# Antibody variants against the TusC homolog of Aliivibrio fischeri

The target was the protein TusC homolog from Aliivibrio fischeri, or possibly one domain of it. Its binding site spanned helices, strands and loops, combining a hydrophobic patch with a polar stretch rich in asparagine and charged residues.

Target sequence: MNRLGFVFQSAPHSTSKGREGLDAILAASAYSEDIQIFFIGDGVLQLLKNQEPEKILSRDYISGFKMLELYDLEEIFVCQNAMGNRGIKEEYLLIDVDSISNKDINEKLSQCDQIMVF

The starting binder was an antibody Fv: VH: EVQLVESGGGLVQPGRSLRLSCTASGFDLEDYEMSWVRQAPGKGLEWVAEIMKFGPIVHTEYAESVKGRFTISRDDSKSIVYLQMNSLRTEDTALYYCTREGHGTSGKSSDDEYTMQVWGKGTTVTVSS VL: DIQMTQSPSSVSASVGDRVTITCRASQSIYILLNWYQQKPGKAPKLLIYAADDLQSGVPSRFSGSGSGTDFTLTISSLQPEDFASYFCQQALTAPYTFGGGTKVEME

Structure prediction before any mutation:
Amino acid sequence: MNRLGFVFQSAPHSTSKGREGLDAILAASAYSEDIQIFFIGDGVLQLLKNQEPEKILSRDYISGFKMLELYDLEEIFVCQNAMGNRGIKEEYLLIDVDSISNKDINEKLSQCDQIMVF
Amino acid sequence: EVQLVESGGGLVQPGRSLRLSCTASGFDLEDYEMSWVRQAPGKGLEWVAEIMKFGPIVHTEYAESVKGRFTISRDDSKSIVYLQMNSLRTEDTALYYCTREGHGTSGKSSDDEYTMQVWGKGTTVTVSS
Amino acid sequence: DIQMTQSPSSVSASVGDRVTITCRASQSIYILLNWYQQKPGKAPKLLIYAADDLQSGVPSRFSGSGSGTDFTLTISSLQPEDFASYFCQQALTAPYTFGGGTKVEME
């Protein structure tokens, strides 16, 4: 098994890494069905509804995370601490995710054969 | 009881180095993001650095004023967070606090509702010739 | 870096007064703003996160509001223990900058 982990840790406002990560996942989905996606730290901000990227970041890639569901990428995890510390509720997010503990994230990452960080 | 105890501060000359330690007790350090915040005498708060770790992933951030000179690190097995401070300047004179991020939960778990952001008492660093 | 402008720098007030402190970010931080209280000789204490969520154990006389760039901390009826300094902090992106602080003093 070649399990790929994609980790988003950057906010959408300060870098292009969120777009790069989304593009990488979509490209990798053509070659692997064992993909796990993680949002940690500021990365949880990538999934917020009602962002105005054309006014702030001039990019509309945020809505592209909805494509993950269309590609049957269902192993999408967010850090509970990152959500809670920021007051972000799951209803604020663009897509369905599993909110899991740091311990669970560490365990899942240890099982990935390759990890890409954004 | 959850506690953070900072140590390693002191009086040093400009250009020298000092390593601060933050000893954590009452919780598993590996589950939390940790930070350093400083406060110059009679001044406001300045965020200095943070570290989080998930398996092989280590994420650190620094204030621009300390980037390249300070290094935050952690030893989860010893429950200690470090701040290595090199090339110290007089403007680094401050009370240095270690902080643990709280779980500002959304109600996902009742156990998480009682988690609070934690601050130590601080350790004083004085950089003077 | 996101600059945080806090006002006023100080307030003289009496027990029972309503106190309002404002904080402005140099760019939108959505709701990602923290408020801290610091008493002399003590470490800061988190009061509010995410603009309006009270930290556990914080009295309900404290409230926060705002989104985008303009934020407000309100103490509805000042108590003797509320004389302290207050700081805002943006929590959107590193460096997680603080406002300059507001000292609430007894009249």

All structures and outcomes described here came from computational models, and none was checked in the laboratory. Numbering is sequential along each chain and follows no antibody scheme. Binder residues are marked heavy or light.

In the starting model, CDR-H2 lay against target Ile40, Cys79, Ile105 and Ile115, while CDR-H1 and CDR-H3 reached target Asn81 and Asn85, respectively. The light chain covered the area around target Asp42, Leu45 and Arg86. Each round was built on, and compared with, the best design so far, called the reference.

Round 1. Heavy Glu101Gly with light Ile31Pro scored above the starting design. Heavy 101 only grazed target Asn85 before and after, while light 31 traded a marginal contact with target Gly87 for one with Tyr92. Elsewhere, heavy Glu30 gained a hydrogen bond to target Asn106, and light Leu32 shifted from target Arg86 to Ile88. Glycine frees a backbone and proline restricts it, so altered loop shape may have mattered, though neither could be credited alone. The pair became the reference.

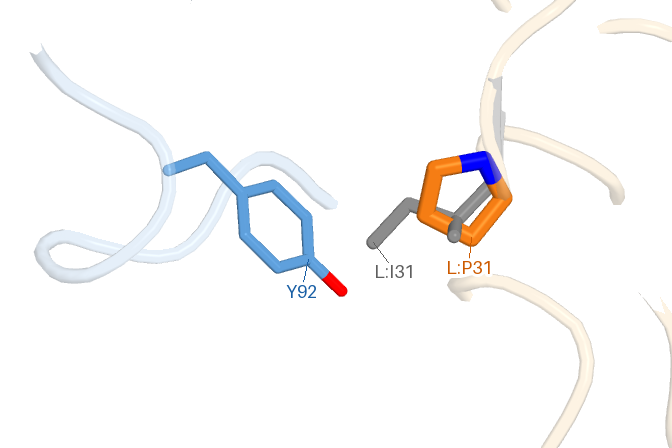
Light Ile31Pro near target Tyr92, with the old binder laid onto the new pose, the old side chain gray, the new one orange and the target blue. Each close-up shows one of several predicted models, with close polar atoms joined by dashes; the text counts only contacts that most of the models share.

Round 2. Combining heavy Glu30His and light Asp53Glu was predicted to be harmful, and both were dropped. The histidine kept the hydrogen bond to target Asn106 and rested against it, but the position lost its backbone bond to target Asn102. The longer acid at light 53 preserved the salt bridge to target Lys89. Backbone bonds from heavy Gly102 to target Asn85 and from light Leu92 to target Arg86 also disappeared, perhaps outweighing the added contacts.

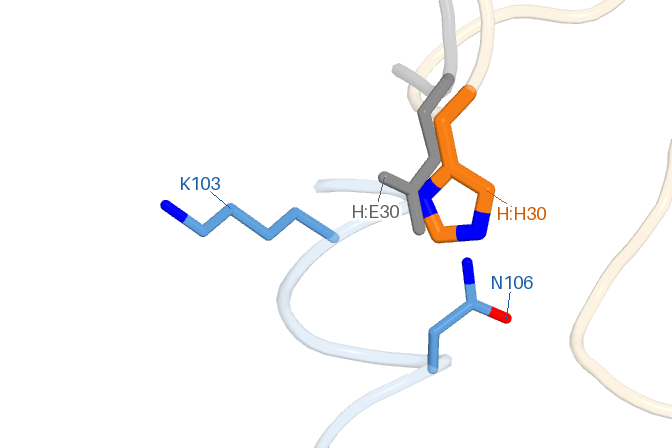
Heavy Glu30His beside target Lys103 and Asn106.

Round 3. A variant carrying heavy Gly102Tyr, heavy Lys108Asn and light Pro31Val ranked lower than the reference. The tyrosine retained the backbone hydrogen bond to target Asn85 and added packing against Gln80 and Asn81, while the valine settled against target Tyr92. Heavy 108 lost only a faint contact with target Ser99. These contacts did not explain the decline, a reminder that a fuller interface need not rank higher.

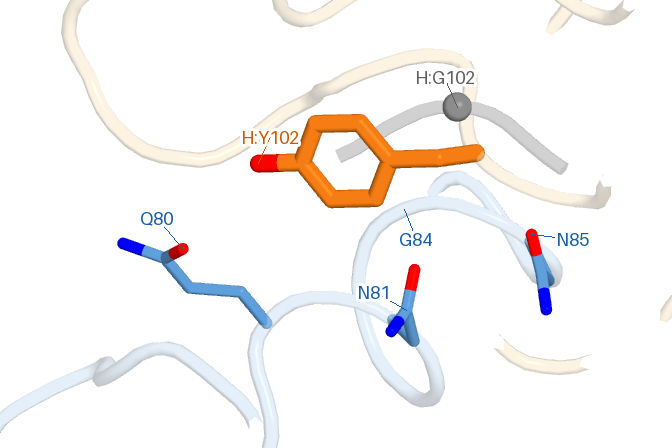
Heavy Gly102Tyr with target Gln80, Asn81, Gly84 and Asn85.

Round 4. Heavy Gly101Glu, a reversion, together with heavy Gly102Ser scored below the reference. The glutamate now pressed against target Asn85, while the serine lay against target Gly84 and lacked glycine's backbone hydrogen bond to Asn85. Consecutive glycines may have allowed a loop shape that residues with side chains adopt less easily. Both glycines stayed.

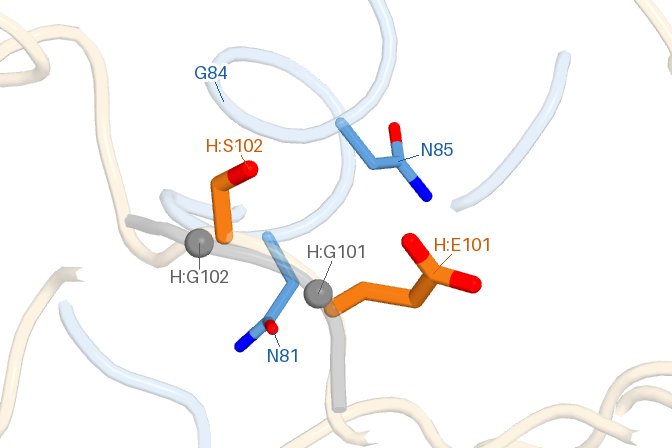
Heavy Gly102Ser and Gly101Glu near target Asn81, Gly84 and Asn85.

Round 5. Heavy Glu33Trp, heavy Phe54His and light Tyr96Gln were jointly predicted to be harmless, but brought no gain and were not kept. Tryptophan exchanged a hydrogen bond to target Asn85 for broader packing across Gly41, Asn81, Ala82 and Asn85. Histidine held the phenylalanine's contacts with target Ile40, Cys79 and Ile105 and hydrogen-bonded to Asn102. Glutamine lost the bond that light Tyr96 made to target Arg86 in the reference. Gains and losses may have cancelled.

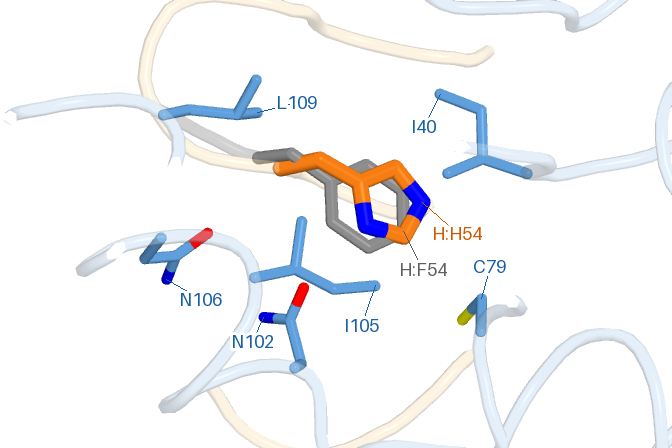
Heavy Phe54His among target Ile40, Cys79, Asn102 and Ile105.

Round 6. Heavy Ser109His ranked level with the reference, which was retained. Neither side chain made a lasting contact with the target, so the position probably mattered little to recognition, despite some rearranged contacts at heavy Asp31 and Met52.

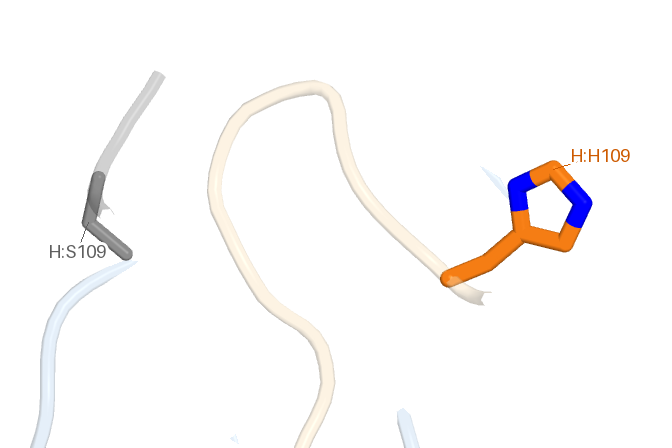
Heavy Ser109His, with the old binder laid onto the new pose and no target residue near enough to draw.

Round 7. With light Tyr96Phe alone, the design scored far above the reference and replaced it. The tyrosine had hydrogen-bonded to target Arg86, whereas phenylalanine packed against that residue, and no other contact changed. The two differ only by a hydroxyl group. An aromatic ring can lie favorably along an arginine side chain, and the hydroxyl may have cost more to bury than its hydrogen bond repaid.

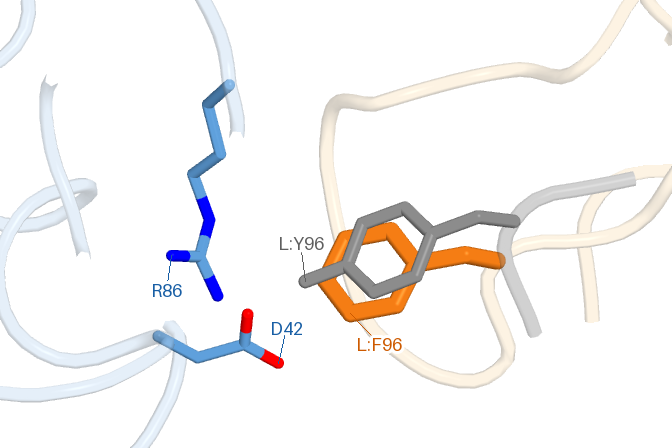
Light Tyr96Phe beside target Asp42 and Arg86.

Round 8. Heavy His59Asn, heavy Ser106Tyr and light Phe96Lys together ranked lower and were discarded. Asparagine preserved the hydrogen bond to target Gln9. Tyrosine extended the packing from target Met83 to Gln80, Glu90 and Ser99, and bonded to the backbone of Glu90 instead of Ile88. Lysine still lay against target Arg86, but placed a positive charge beside it. Repulsion was a plausible cause, although this round did not isolate it.

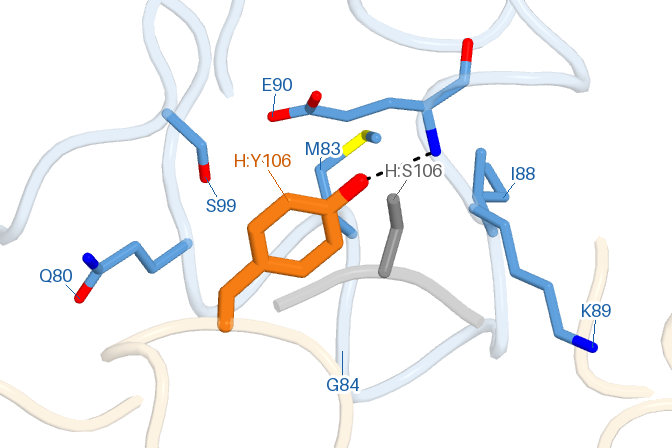
Heavy Ser106Tyr near target Gln80, Met83, Ile88, Glu90 and Ser99, with the old binder superimposed on the new pose.

Round 9. On its own, heavy Met52Glu scored about the same as the reference and was not adopted. Methionine had rested against target Gly41, while glutamate hydrogen-bonded to target Asn81 and Asn102, whose amides are natural donors for a carboxylate. The cost of stripping water from a charge, or the loss of the backbone bond between heavy Gly55 and target Asn106, may have offset that gain.

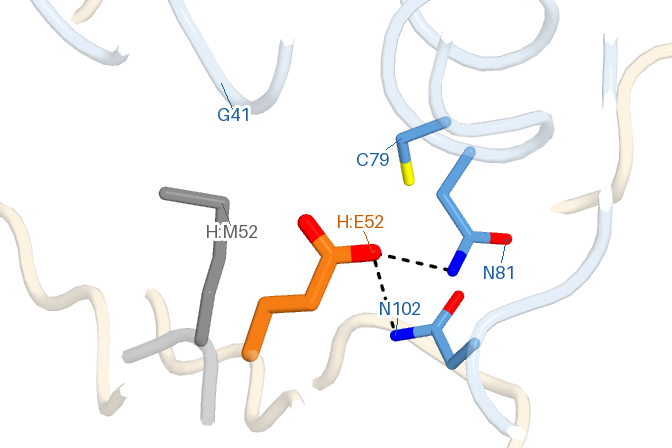
Heavy Met52Glu with target Gly41, Cys79, Asn81 and Asn102.

Round 10. Heavy Met52Glu, this time with heavy Lys53Asp and heavy Gly104Leu, was predicted to be helpful, and all three entered the reference. Glutamate again left target Gly41 to bond with Asn81 and Asn102. Aspartate brushed target Asn102 where lysine had no stable contact, and leucine, like the glycine before it, only skimmed the surface around target Gln80 and Gly84. Heavy Asp31 gained a salt bridge to target Lys103, and heavy Pro56 met target Leu109. Since heavy Met52Glu alone had been neutral, the benefit apparently required at least one of its companions.

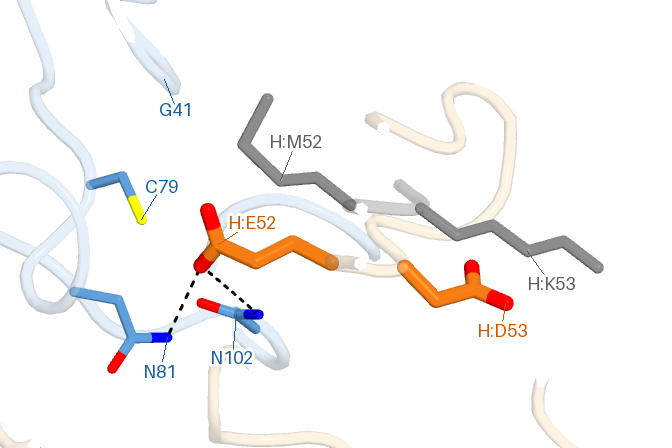
Heavy Met52Glu and Lys53Asp near target Gly41, Cys79, Asn81 and Asn102.

Round 11. Two proline substitutions, heavy Gly55Pro and heavy His103Pro, left the ranking essentially unchanged and were not carried forward. Heavy 55 stayed at the fringe near target Asn106. Heavy 103 gave up packing against target Gln80 and Asn81 and its hydrogen bond to the latter, which suggested that those contacts were dispensable or compensated elsewhere.

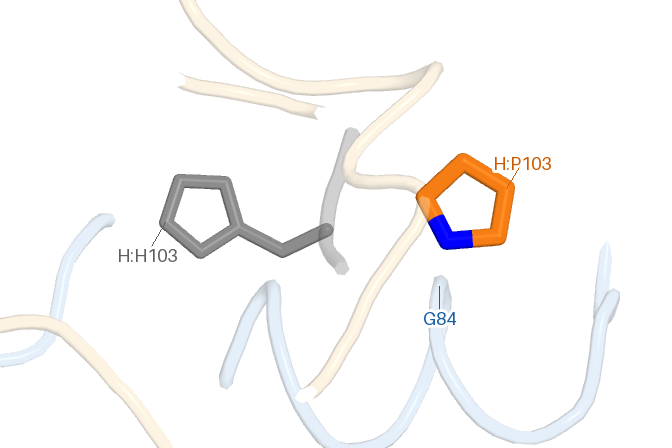
Heavy His103Pro near target Gly84, with the old binder laid onto the new pose.

Round 12. Heavy Phe54Asn scored far below the reference. The phenyl ring had nestled among target Ile40, Cys79, Asn102 and Ile105, whereas asparagine made only glancing contacts in that area. Heavy Asp31 also lost its hold on target Lys103. A small polar side chain probably left this largely hydrophobic patch unfilled, and phenylalanine was retained.

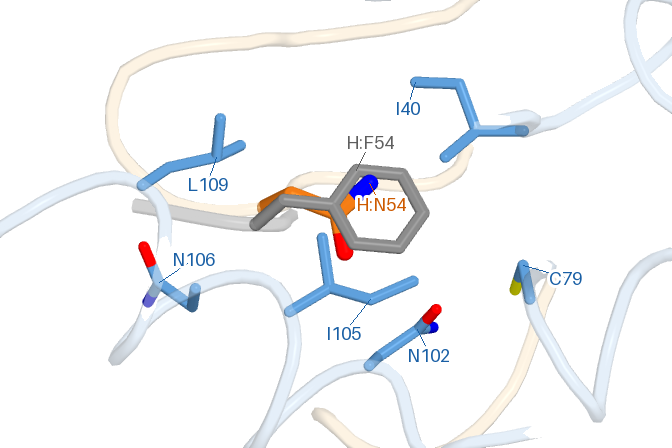
Heavy Phe54Asn among target Ile40, Cys79, Asn102, Ile105 and Leu109.

Round 13. The substitution heavy Asp53Tyr was predicted to be harmless, without displacing the reference. A slight contact with target Asn102 became a hydrogen bond from the binder's backbone, which needs no particular side chain. A negative charge at heavy 53 therefore seemed unnecessary for the gain in round 10.

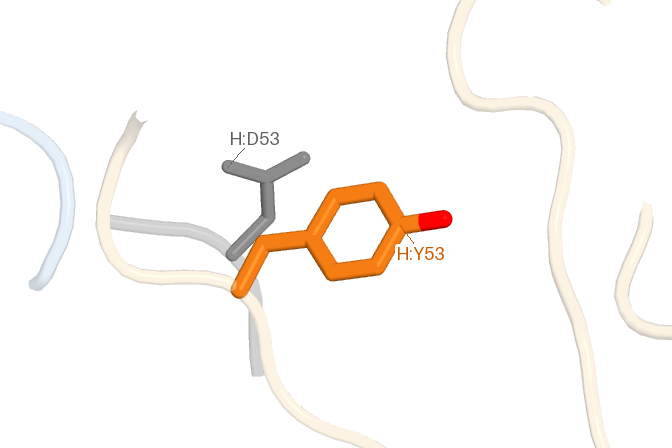
Heavy Asp53Tyr, with no target residue close enough to be shown.

Round 14. Pairing heavy Glu52Arg with heavy Phe54Met gave a design that ranked far lower and was set aside. Arginine lost the bonds to target Asn81 and Asn102, instead reaching the backbone of target Gln9 and forming a salt bridge with Asp42, close to the like-charged Arg86. Methionine kept contact with target Ile40 and Asn102 but not Cys79 or Ile105. The antibody also adopted a different pose, and the damage could not be assigned to either substitution alone.

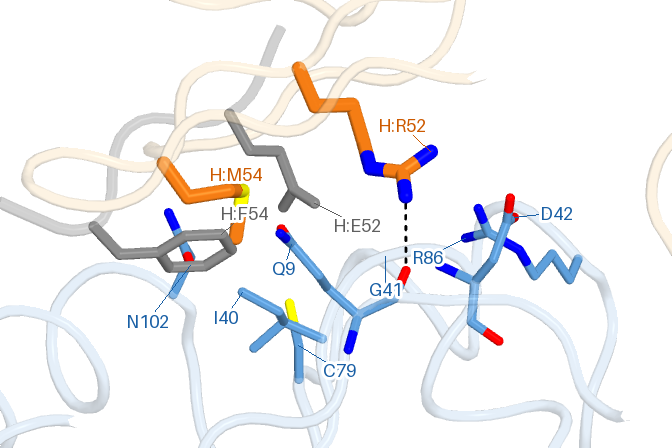
Heavy Phe54Met and Glu52Arg with target Gln9, Ile40, Asp42, Arg86 and Asn102.

Round 15. Heavy His103Gln ranked alongside the reference, so histidine stayed. Glutamine reproduced the packing against target Gln80 and Asn81 and the hydrogen bond to Asn81. Its amide has a reach similar to that of histidine's ring nitrogens, which probably made the two interchangeable here.

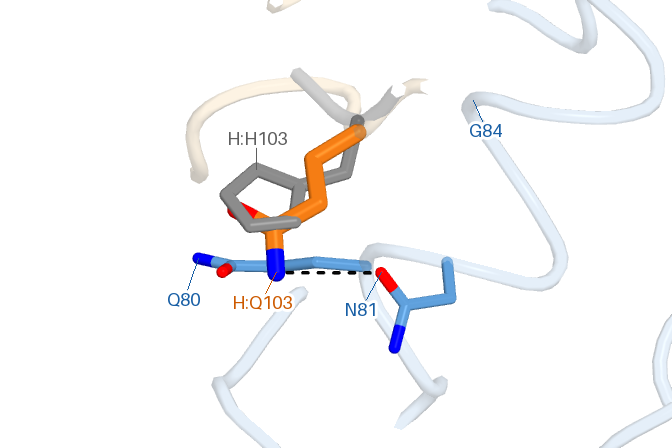
Heavy His103Gln beside target Gln80, Asn81 and Gly84.

Round 16. Heavy Phe54Tyr plus heavy Gly101Val scored slightly below the reference. Tyrosine maintained the ring's contacts with target Ile40, Cys79, Asn102 and Ile105, and valine packed against target Asn85, which glycine had hardly reached. Meanwhile, heavy Asp31 and Glu33 lost contacts with target Lys103 and Asn81, respectively. Either the added hydroxyl or a stiffer CDR-H3 could have caused the small decline.

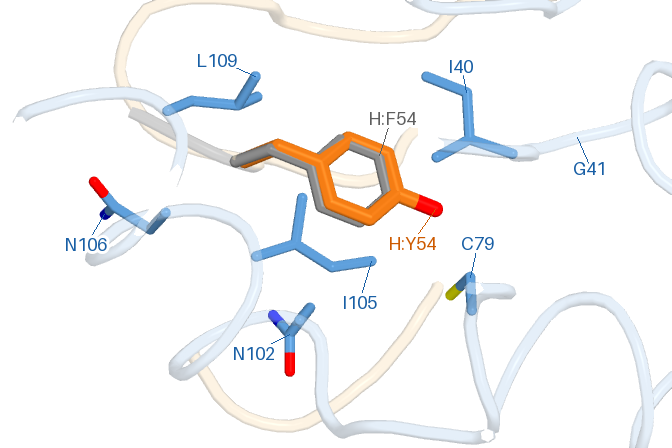
Heavy Phe54Tyr among target Ile40, Cys79, Asn102 and Ile105.

The best design overall was the one from round 10, which ranked far higher than the start. It carried heavy Met52Glu, Lys53Asp, Glu101Gly and Gly104Leu, along with light Ile31Pro and Tyr96Phe.

Final sequence: VH: EVQLVESGGGLVQPGRSLRLSCTASGFDLEDYEMSWVRQAPGKGLEWVAEIEDFGPIVHTEYAESVKGRFTISRDDSKSIVYLQMNSLRTEDTALYYCTRGGHLTSGKSSDDEYTMQVWGKGTTVTVSS VL: DIQMTQSPSSVSASVGDRVTITCRASQSIYPLLNWYQQKPGKAPKLLIYAADDLQSGVPSRFSGSGSGTDFTLTISSLQPEDFASYFCQQALTAPFTFGGGTKVEME

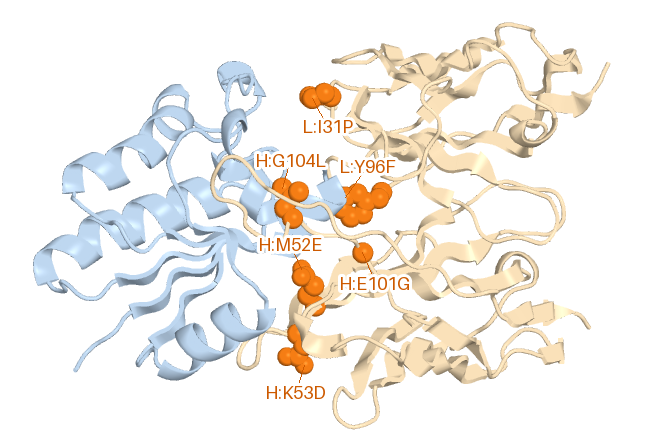
The whole final complex, with the target pale blue, the binder pale orange and the side chains that differ from the start as orange spheres.

Against this target, the predictions most clearly favored two aromatic anchors. One was phenylalanine at heavy 54, facing target Ile40, Cys79 and Ile105, with heavy Pro56 and Ile57 covering the neighboring target Leu109 and Ile115. Designs with other rings at heavy 54 ranked level or slightly lower, although each carried further substitutions. The other anchor was phenylalanine at light 96, strongly preferred to tyrosine against target Arg86.

Around these anchors, the favored design offered acidic partners to polar target residues: heavy Glu52 to Asn81 and Asn102, heavy Asp28 and Asp31 to Lys103, and light Asp53 to Lys89. It also kept glycines at heavy 101 and 102 beside target Asn85, and every variant that replaced either ranked lower, though always with more than one substitution. Heavy 53, 103 and 109 tolerated the alternatives tried against their references.

The predictions argued against a small polar residue at heavy 54 and, less certainly, against methionine there or a positive charge near target Arg86 from heavy 52 or light 96. Extra hydrogen bonds or packing did not reliably raise the ranking, so the models favored preserving the two rings and the glycine pair over simply adding contacts.